Mutating a nanobody against a putative LexA repressor

The starting design is a 125-residue nanobody that sits against helices and adjoining loops of the putative repressor LexA from Ligilactobacillus equi.

Target sequence: MDYAEHVKSSVAKYLAKHLAESNMTINAMAKDMNAKGYLIRPTTLANYFNGATMVPGSNALMIADYCGTSVDELLGAYVE

Starting nanobody: QVQLVESGGGLVQTGGSLRLSCAASGRTISKYNIGWFRQAPGKEREFVSSITGIFNLTFYANSVKGRFTISRDNAKNTVYLQMNSLKAEDTAVYYCAAEDSGDIGINNAESYDYWGQGTQVTVSS

Predicted structure:
């Protein structure tokens, strides 16, 4: 398994799922996160969605907490 | 800079199938998020389906899930919407759209920068 590609794909999947369920864009999601004290730039979220950068552990915790999910689910720990 | 042209619409009986094409020109769209939206007369435009560029993740409105399939052919710079088991409520003008700016939405039309002219789909009973 290519762990880096697997994690990037899993994070992109969970970000996309959140956008679809909330009917938000990445910019709107980042704005909502910042308003709730989850400090993140829209470009950082976009880079995670596109797989351009790897999510660091601190941002994985922040995103999982914001979305109401576990870090294990966000990073794809339970799929082979 | 990118132009999108839909084709493949027409008149079809309930239960029938159509395949819509969204052909792009001007730029390669292999990394773009592409969405299909539709609008019936007197109604607001609604999300139908989308495919993400990098990971090819696919999304569908609940009303079409299981009946429609979105796919991408990068060699032809084209995205397809295969529509099966068509119903009268699927009658609408179908638009393809592409995201190119810095914003990303799955089912939110506001993030889509480029739009085709639309193709009419009419499902008769």
């Amino acid at each position: 398994m290519d762990y880096a590609e697997h994690v990037k794909s899993s994070v992109a999947k969970y970000l996309a799922k959140h956008l679809a369920e909330s009917n938000m864009t990445i910019n709107a999601m980042a704005k909502d996160m910042n308003a709730k004290g989850y400090l993140i730039r829209p470009t950082t979220l976009a880079n995670y969605f596109n797989g351009a950068t790897m999510v660091p552990g601190s941002n994985a915790l922040m995103i999982a907490d914001y979305c109401g999910t576990s870090v294990d689910e966000l990073l794809g720990a339970y799929v082979e | 800079q990118v132009q999108l042209v839909e084709s493949g619409g027409g008149l079809v009986q309930t239960g029938g199938s159509l395949r819509l094409s969204c052909a792009a020109s001007g730029r390669t769209i292999s990394k773009y998020n592409i969405g299909w939206f539709r609008q019936a007369p007197g109604k607001e435009r609604e999300f139908v389906s989308s495919i993400t560029g990098i990971f090819n993740l696919t999304f569908y409105a609940n009303s079409v899930k299981g009946r429609f399939t979105i796919s991408r052919d990068n060699a032809k710079n084209t995205v397809y919407l295969q529509m099966n088991s068509l119903k009268a409520e699927d009658t609408a003008v179908y638009y393809c759209a592409a995201e190119d700016s810095g914003d990303i939405g799955i089912n939110n039309a506001e993030s889509y920068d480029y739009w085709g002219q639309g193709t009419q789909v009419t499902v008769s009973s």

Numbering is sequential along each chain, not by an antibody scheme. The nanobody's CDR2 lies along the target helix carrying K8 to A16 and reaches F49 to G51. Its CDR3 brings I104 and I106 against a hydrophobic patch around target F49, while D103, N107 and N108 hydrogen-bond to the target between A20 and N27.

All structures and outcomes here are computed predictions, not measurements. Each candidate mutates the nanobody and is compared with the parent, the best design so far.

1. Does D103I make a better or a worse binder? Prediction: a far worse binder. The parent's D103, in CDR3, hydrogen-bonds to target T25 and N27 and to the backbone of I26 and N27, where a helix begins. A carboxylate suits the exposed NH groups at a helix start. Isoleucine cannot accept such bonds, which probably explains why no reliable bound arrangement emerges.

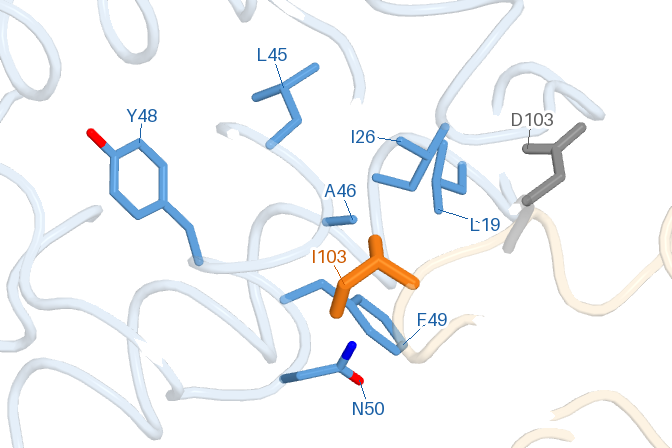
D103I overlaid on the parent's pose near target I26, A46 and F49, with the old side chain gray, the new one orange and target residues blue. Throughout, dashed lines are the polar contacts of just the one model drawn; the text counts only contacts that most of the models share.

2. How does I104W/G105H affect recognition of the target? Prediction: recognition suffers badly. In CDR3, I104 rests against target I26, A46 and F49 and shares a backbone hydrogen bond with I26, while G105 grazes M24 and T25. The candidate cannot be placed with confidence. Crowding by the new rings is plausible, but their effects are not separated here.

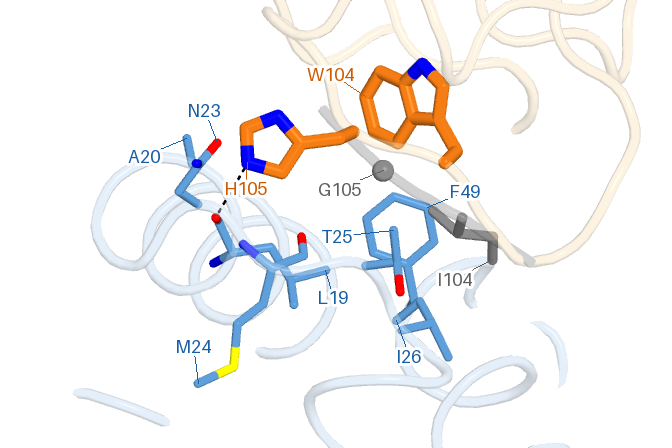
I104W/G105H beside target M24, T25, I26 and F49.

3. Weaker or stronger: the binder with I54T? Prediction: stronger. In CDR2, I54 simply leans on target N50. Threonine keeps that contact and adds a hydrogen bond to the N50 backbone, so its hydroxyl seems to suit this polar spot. This candidate becomes the parent.

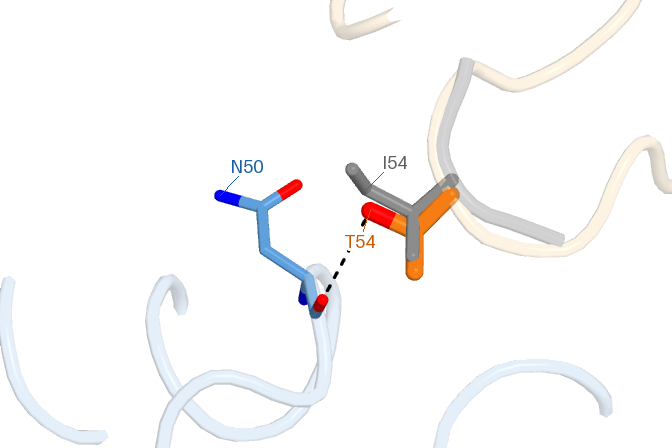
I54T beside target N50.

4. Would you expect G105H to destabilise the complex? Prediction: yes, severely. Glycine only brushes target M24 and T25, yet with histidine there is no dependable docking. The loop may have no room for a side chain here, or may need a backbone shape that glycine allows. This mutation could account for candidate 2, leaving the effect of I104W unknown.

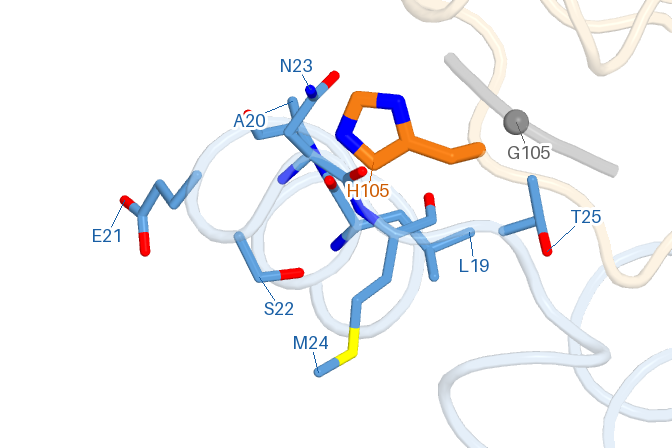
G105H overlaid on the parent's pose near target N23, M24 and T25.

5. Is the N33Y/F59Y variant a weaker or stronger partner? Prediction: much weaker, it appears. In the parent, N33 of CDR1 touches target F49, and F59 of CDR2 covers A16 and A20. The candidate's placement is uncertain. Tyrosine may be too large at 33, or its hydroxyl unwelcome beside the alanines at 59, but neither is tested alone.

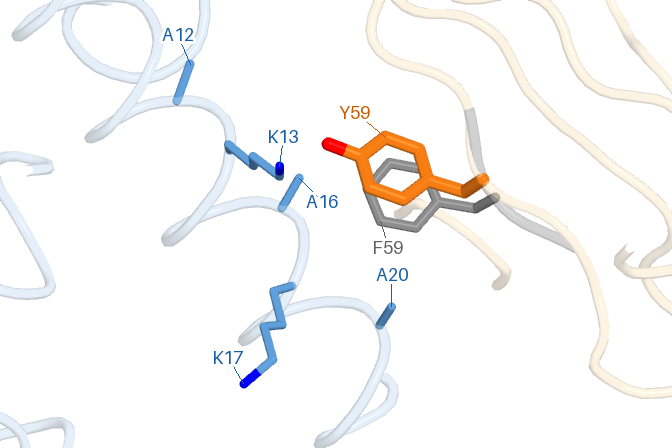
F59Y beside target K13, A16, K17 and A20.

6. Does D103Q/G105T make the nanobody bind better? Prediction: no, it binds far worse. Glutamine removes the charge facing target T25 to N27, and threonine puts a branched side chain where glycine skims M24 and T25. Either could unsettle CDR3, and no convincing complex results.

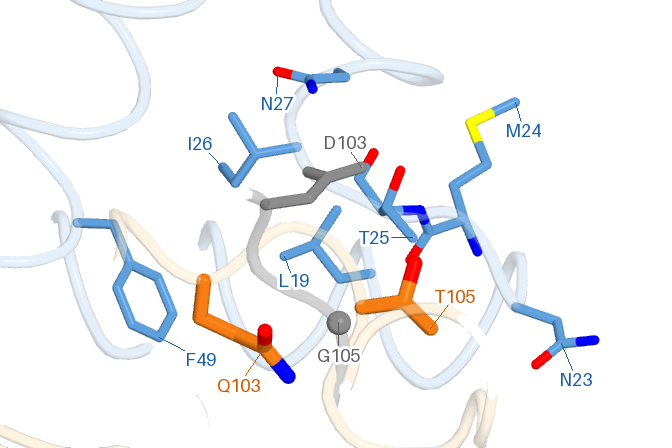
D103Q/G105T overlaid on the parent's pose near target M24, T25, I26 and N27.

7. Does F55I/N107E make a better or a worse binder? Prediction: a much worse binder. The F55 ring in CDR2 spans target K8, S9, A12 and G51, while N107 in CDR3 hydrogen-bonds to the A20 backbone. Isoleucine lacks the flat surface, and glutamate cannot donate a hydrogen bond to a carbonyl. Either might explain why the candidate finds no clear position on the target.

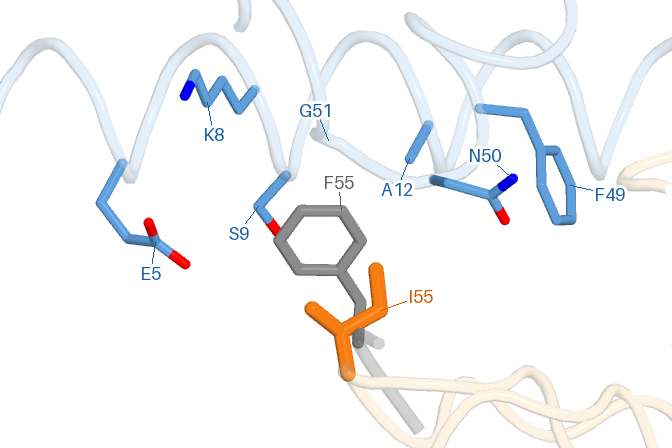
F55I overlaid on the parent's pose near target K8, S9, A12 and G51.

8. What does D103Q alone do to recognition? Prediction: recognition suffers. The nanobody still docks, but glutamine loses aspartate's hydrogen bonds and makes only glancing contact with target T25, I26 and N27. Being polar is apparently not enough: length and charge seem to matter. The loss is milder than in candidate 6, suggesting that G105T adds harm there.

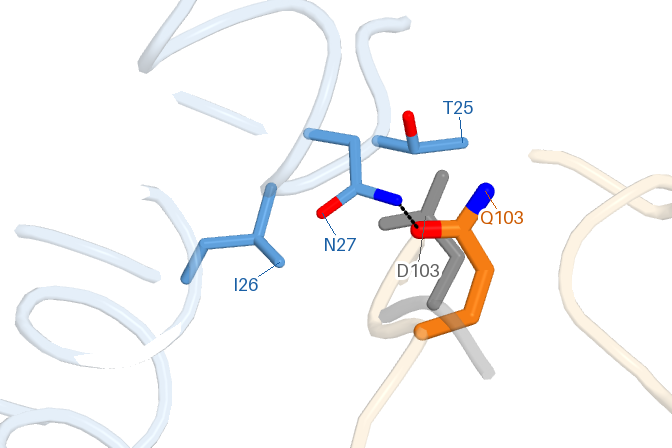
D103Q beside target T25, I26 and N27.

9. Weaker or stronger: the binder with F59L/D103S? Prediction: far weaker. Leucine offers less surface than the ring covering target A16 and A20, and serine is shorter than aspartate and uncharged. No trustworthy pose is found. The other results at 103 make the serine a suspect, though the leucine may contribute.

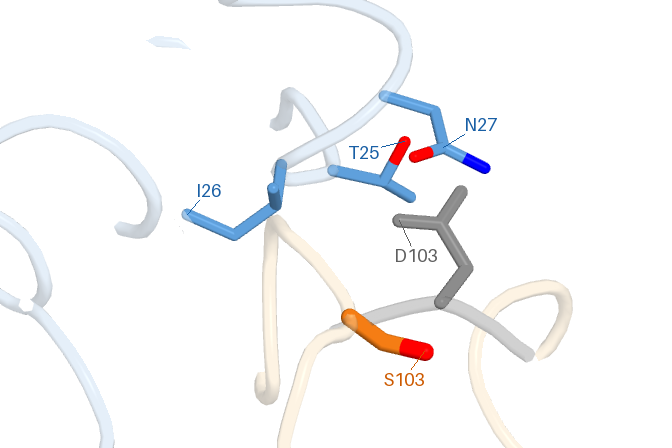
D103S overlaid on the parent's pose near target T25, I26 and N27.

10. Would you expect D103M to destabilise the complex? Prediction: yes, greatly. Methionine is flexible but largely nonpolar, a poor substitute for aspartate's hydrogen bonds to target T25, I26 and N27. As with isoleucine, the binding position is left unresolved.

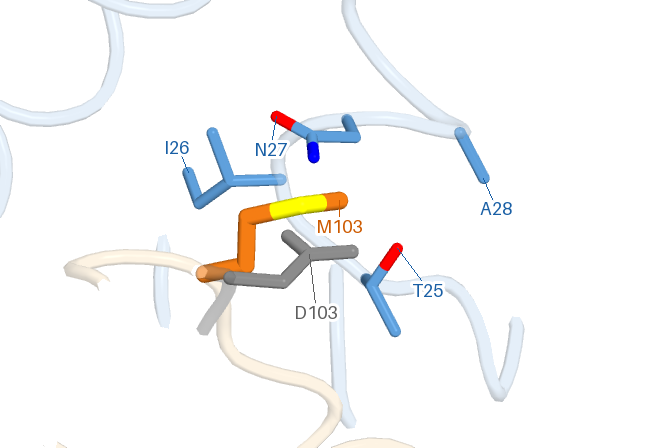
D103M overlaid on the parent's pose near target T25, I26, N27 and A28.

11. Is the F55Y/N107T variant a weaker or stronger partner? Prediction: stronger, it appears. Y55 keeps a ring against target S9, A12 and G51, giving up K8 but hydrogen-bonding to E5. T107 retains the bond to the A20 backbone and adds one to N23. Nearby, nanobody F59 gains contact with K17 and N108 settles against N23, while L57 loses A12. Either new hydroxyl may be responsible, and both mutations pass into the new parent.

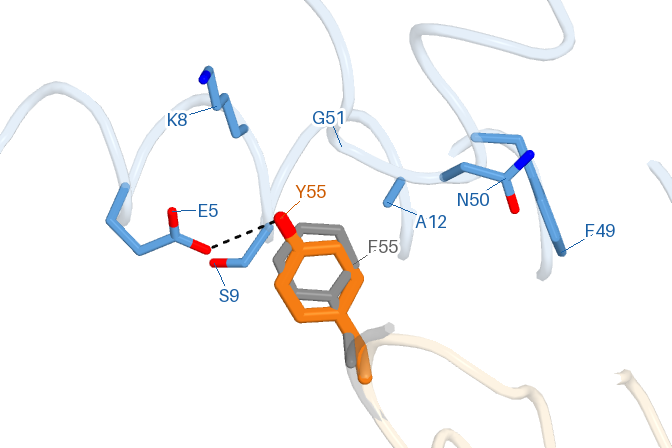
F55Y beside target E5, K8, S9, A12 and G51.

12. Does L57F/S101D make the nanobody bind better? Prediction: yes, binding goes up. In CDR2, L57 touches only target K13, whereas the larger phenylalanine reaches A12 too. Position 101 in CDR3 has no lasting target contact as serine or aspartate. The ring is the more visible explanation, though an indirect effect of D101 cannot be excluded. Both are carried forward.

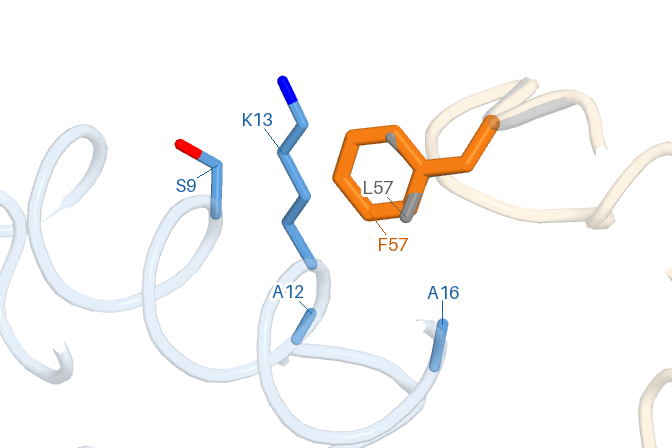
L57F beside target S9, A12, K13 and A16.

13. Does T107I/N108H make a better or a worse binder? Prediction: a far worse binder. I107 still touches target A20 and N23 but loses threonine's hydrogen bonds to them. H108 keeps contact with T25 and gives up asparagine's bonds to N23. This stretch of CDR3 thus sheds its polar attachments, a likely cause that cannot be assigned to one mutation.

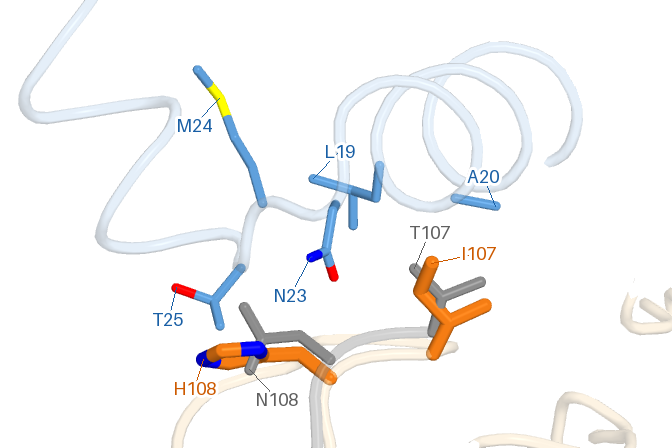
T107I/N108H beside target A20, N23, M24 and T25.

14. How does T52S affect recognition of the target? Prediction: recognition suffers. T52 in CDR2 presses against target F49, which serine hardly reaches. The only chemical difference is a methyl group, which probably supplies that contact with the ring.

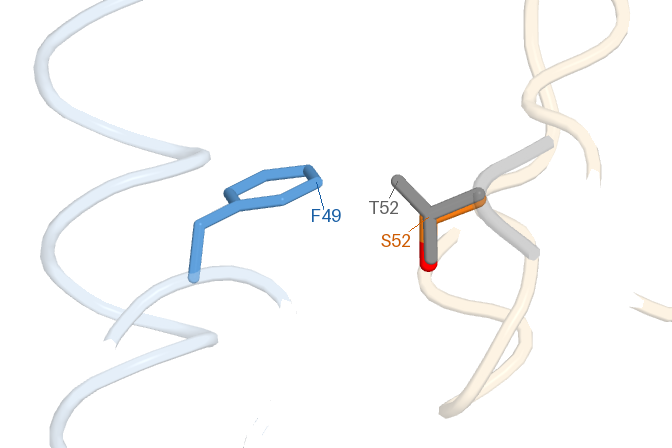
T52S beside target F49.

15. Weaker or stronger: the binder with N108V? Prediction: neither, it stays comparable. Valine loses the hydrogen bonds to target N23 but nestles against N23, M24 and T25, so close packing appears to compensate. This hints that the loss in candidate 13 comes from I107 or from histidine's shape. The parent keeps N108.

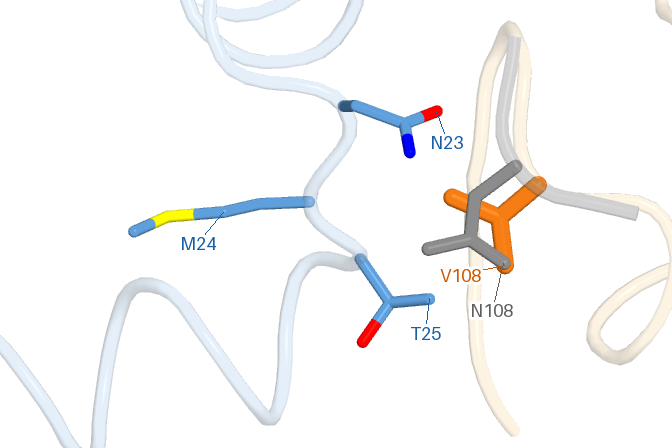
N108V beside target N23, M24 and T25.

16. Would you expect Y55S/N108S to destabilise the complex? Prediction: yes, markedly. S55 loses tyrosine's bond to target E5 and its contact with S9, A12 and G51, while S108 scarcely meets N23. Elsewhere, nanobody T52 parts from F49, I106 from L19, and D103 loses a hydrogen bond to N27. Shrinking both side chains seems to loosen the wider interface, and the parent is retained.

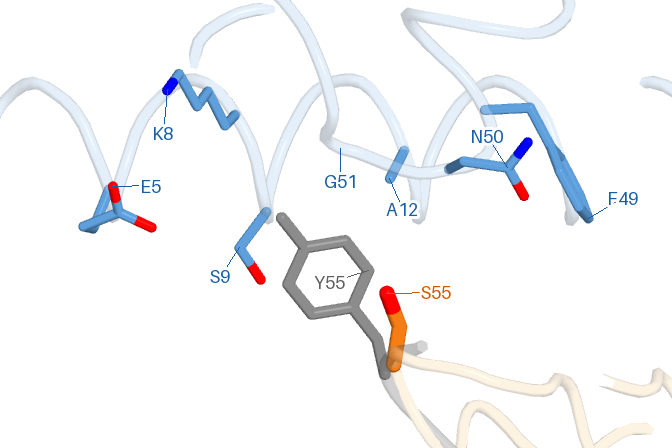
Y55S beside target E5, S9, A12 and G51.

The best design overall is candidate 12, carrying I54T/F55Y/L57F/S101D/N107T. It is predicted to bind far better than the start, with a confidently modelled interface.

Final nanobody: QVQLVESGGGLVQTGGSLRLSCAASGRTISKYNIGWFRQAPGKEREFVSSITGTYNFTFYANSVKGRFTISRDNAKNTVYLQMNSLKAEDTAVYYCAAEDDGDIGITNAESYDYWGQGTQVTVSS

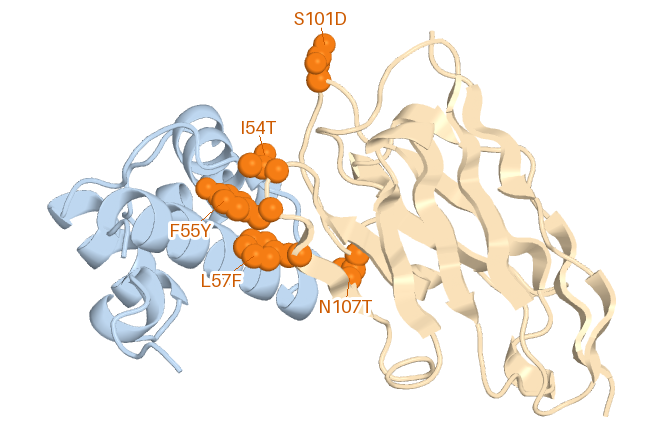
The final complex, with the target pale blue, the nanobody pale orange and side chains that differ from the start as orange spheres.

What does this target want from a binder? In CDR3, the predictions favor aspartate at 103 against the helix start at target T25 to N27, and glycine at 105. I104 and I106 cover the hydrophobic patch around target F49, though neither is varied alone. Position 107 appears to suit a small hydrogen-bond donor such as threonine, facing target A20 and N23, while 108 accepts asparagine or valine.

In CDR2, they favor aromatic rings along the target helix: Y55 reaching E5, F57 over A12 and K13, and F59 over A16, K17 and A20. This evidence comes from paired mutations. Threonine is preferred to serine at 52, against target F49, and to isoleucine at 54, although the T54 bond to N50 is not among the final model's steady contacts.

The predictions argue most clearly against replacing D103, adding bulk at G105 and trimming T52. More tentatively, they disfavor removing the ring at 55, losing the donor at 107, or putting tyrosines at 33 and 59 together.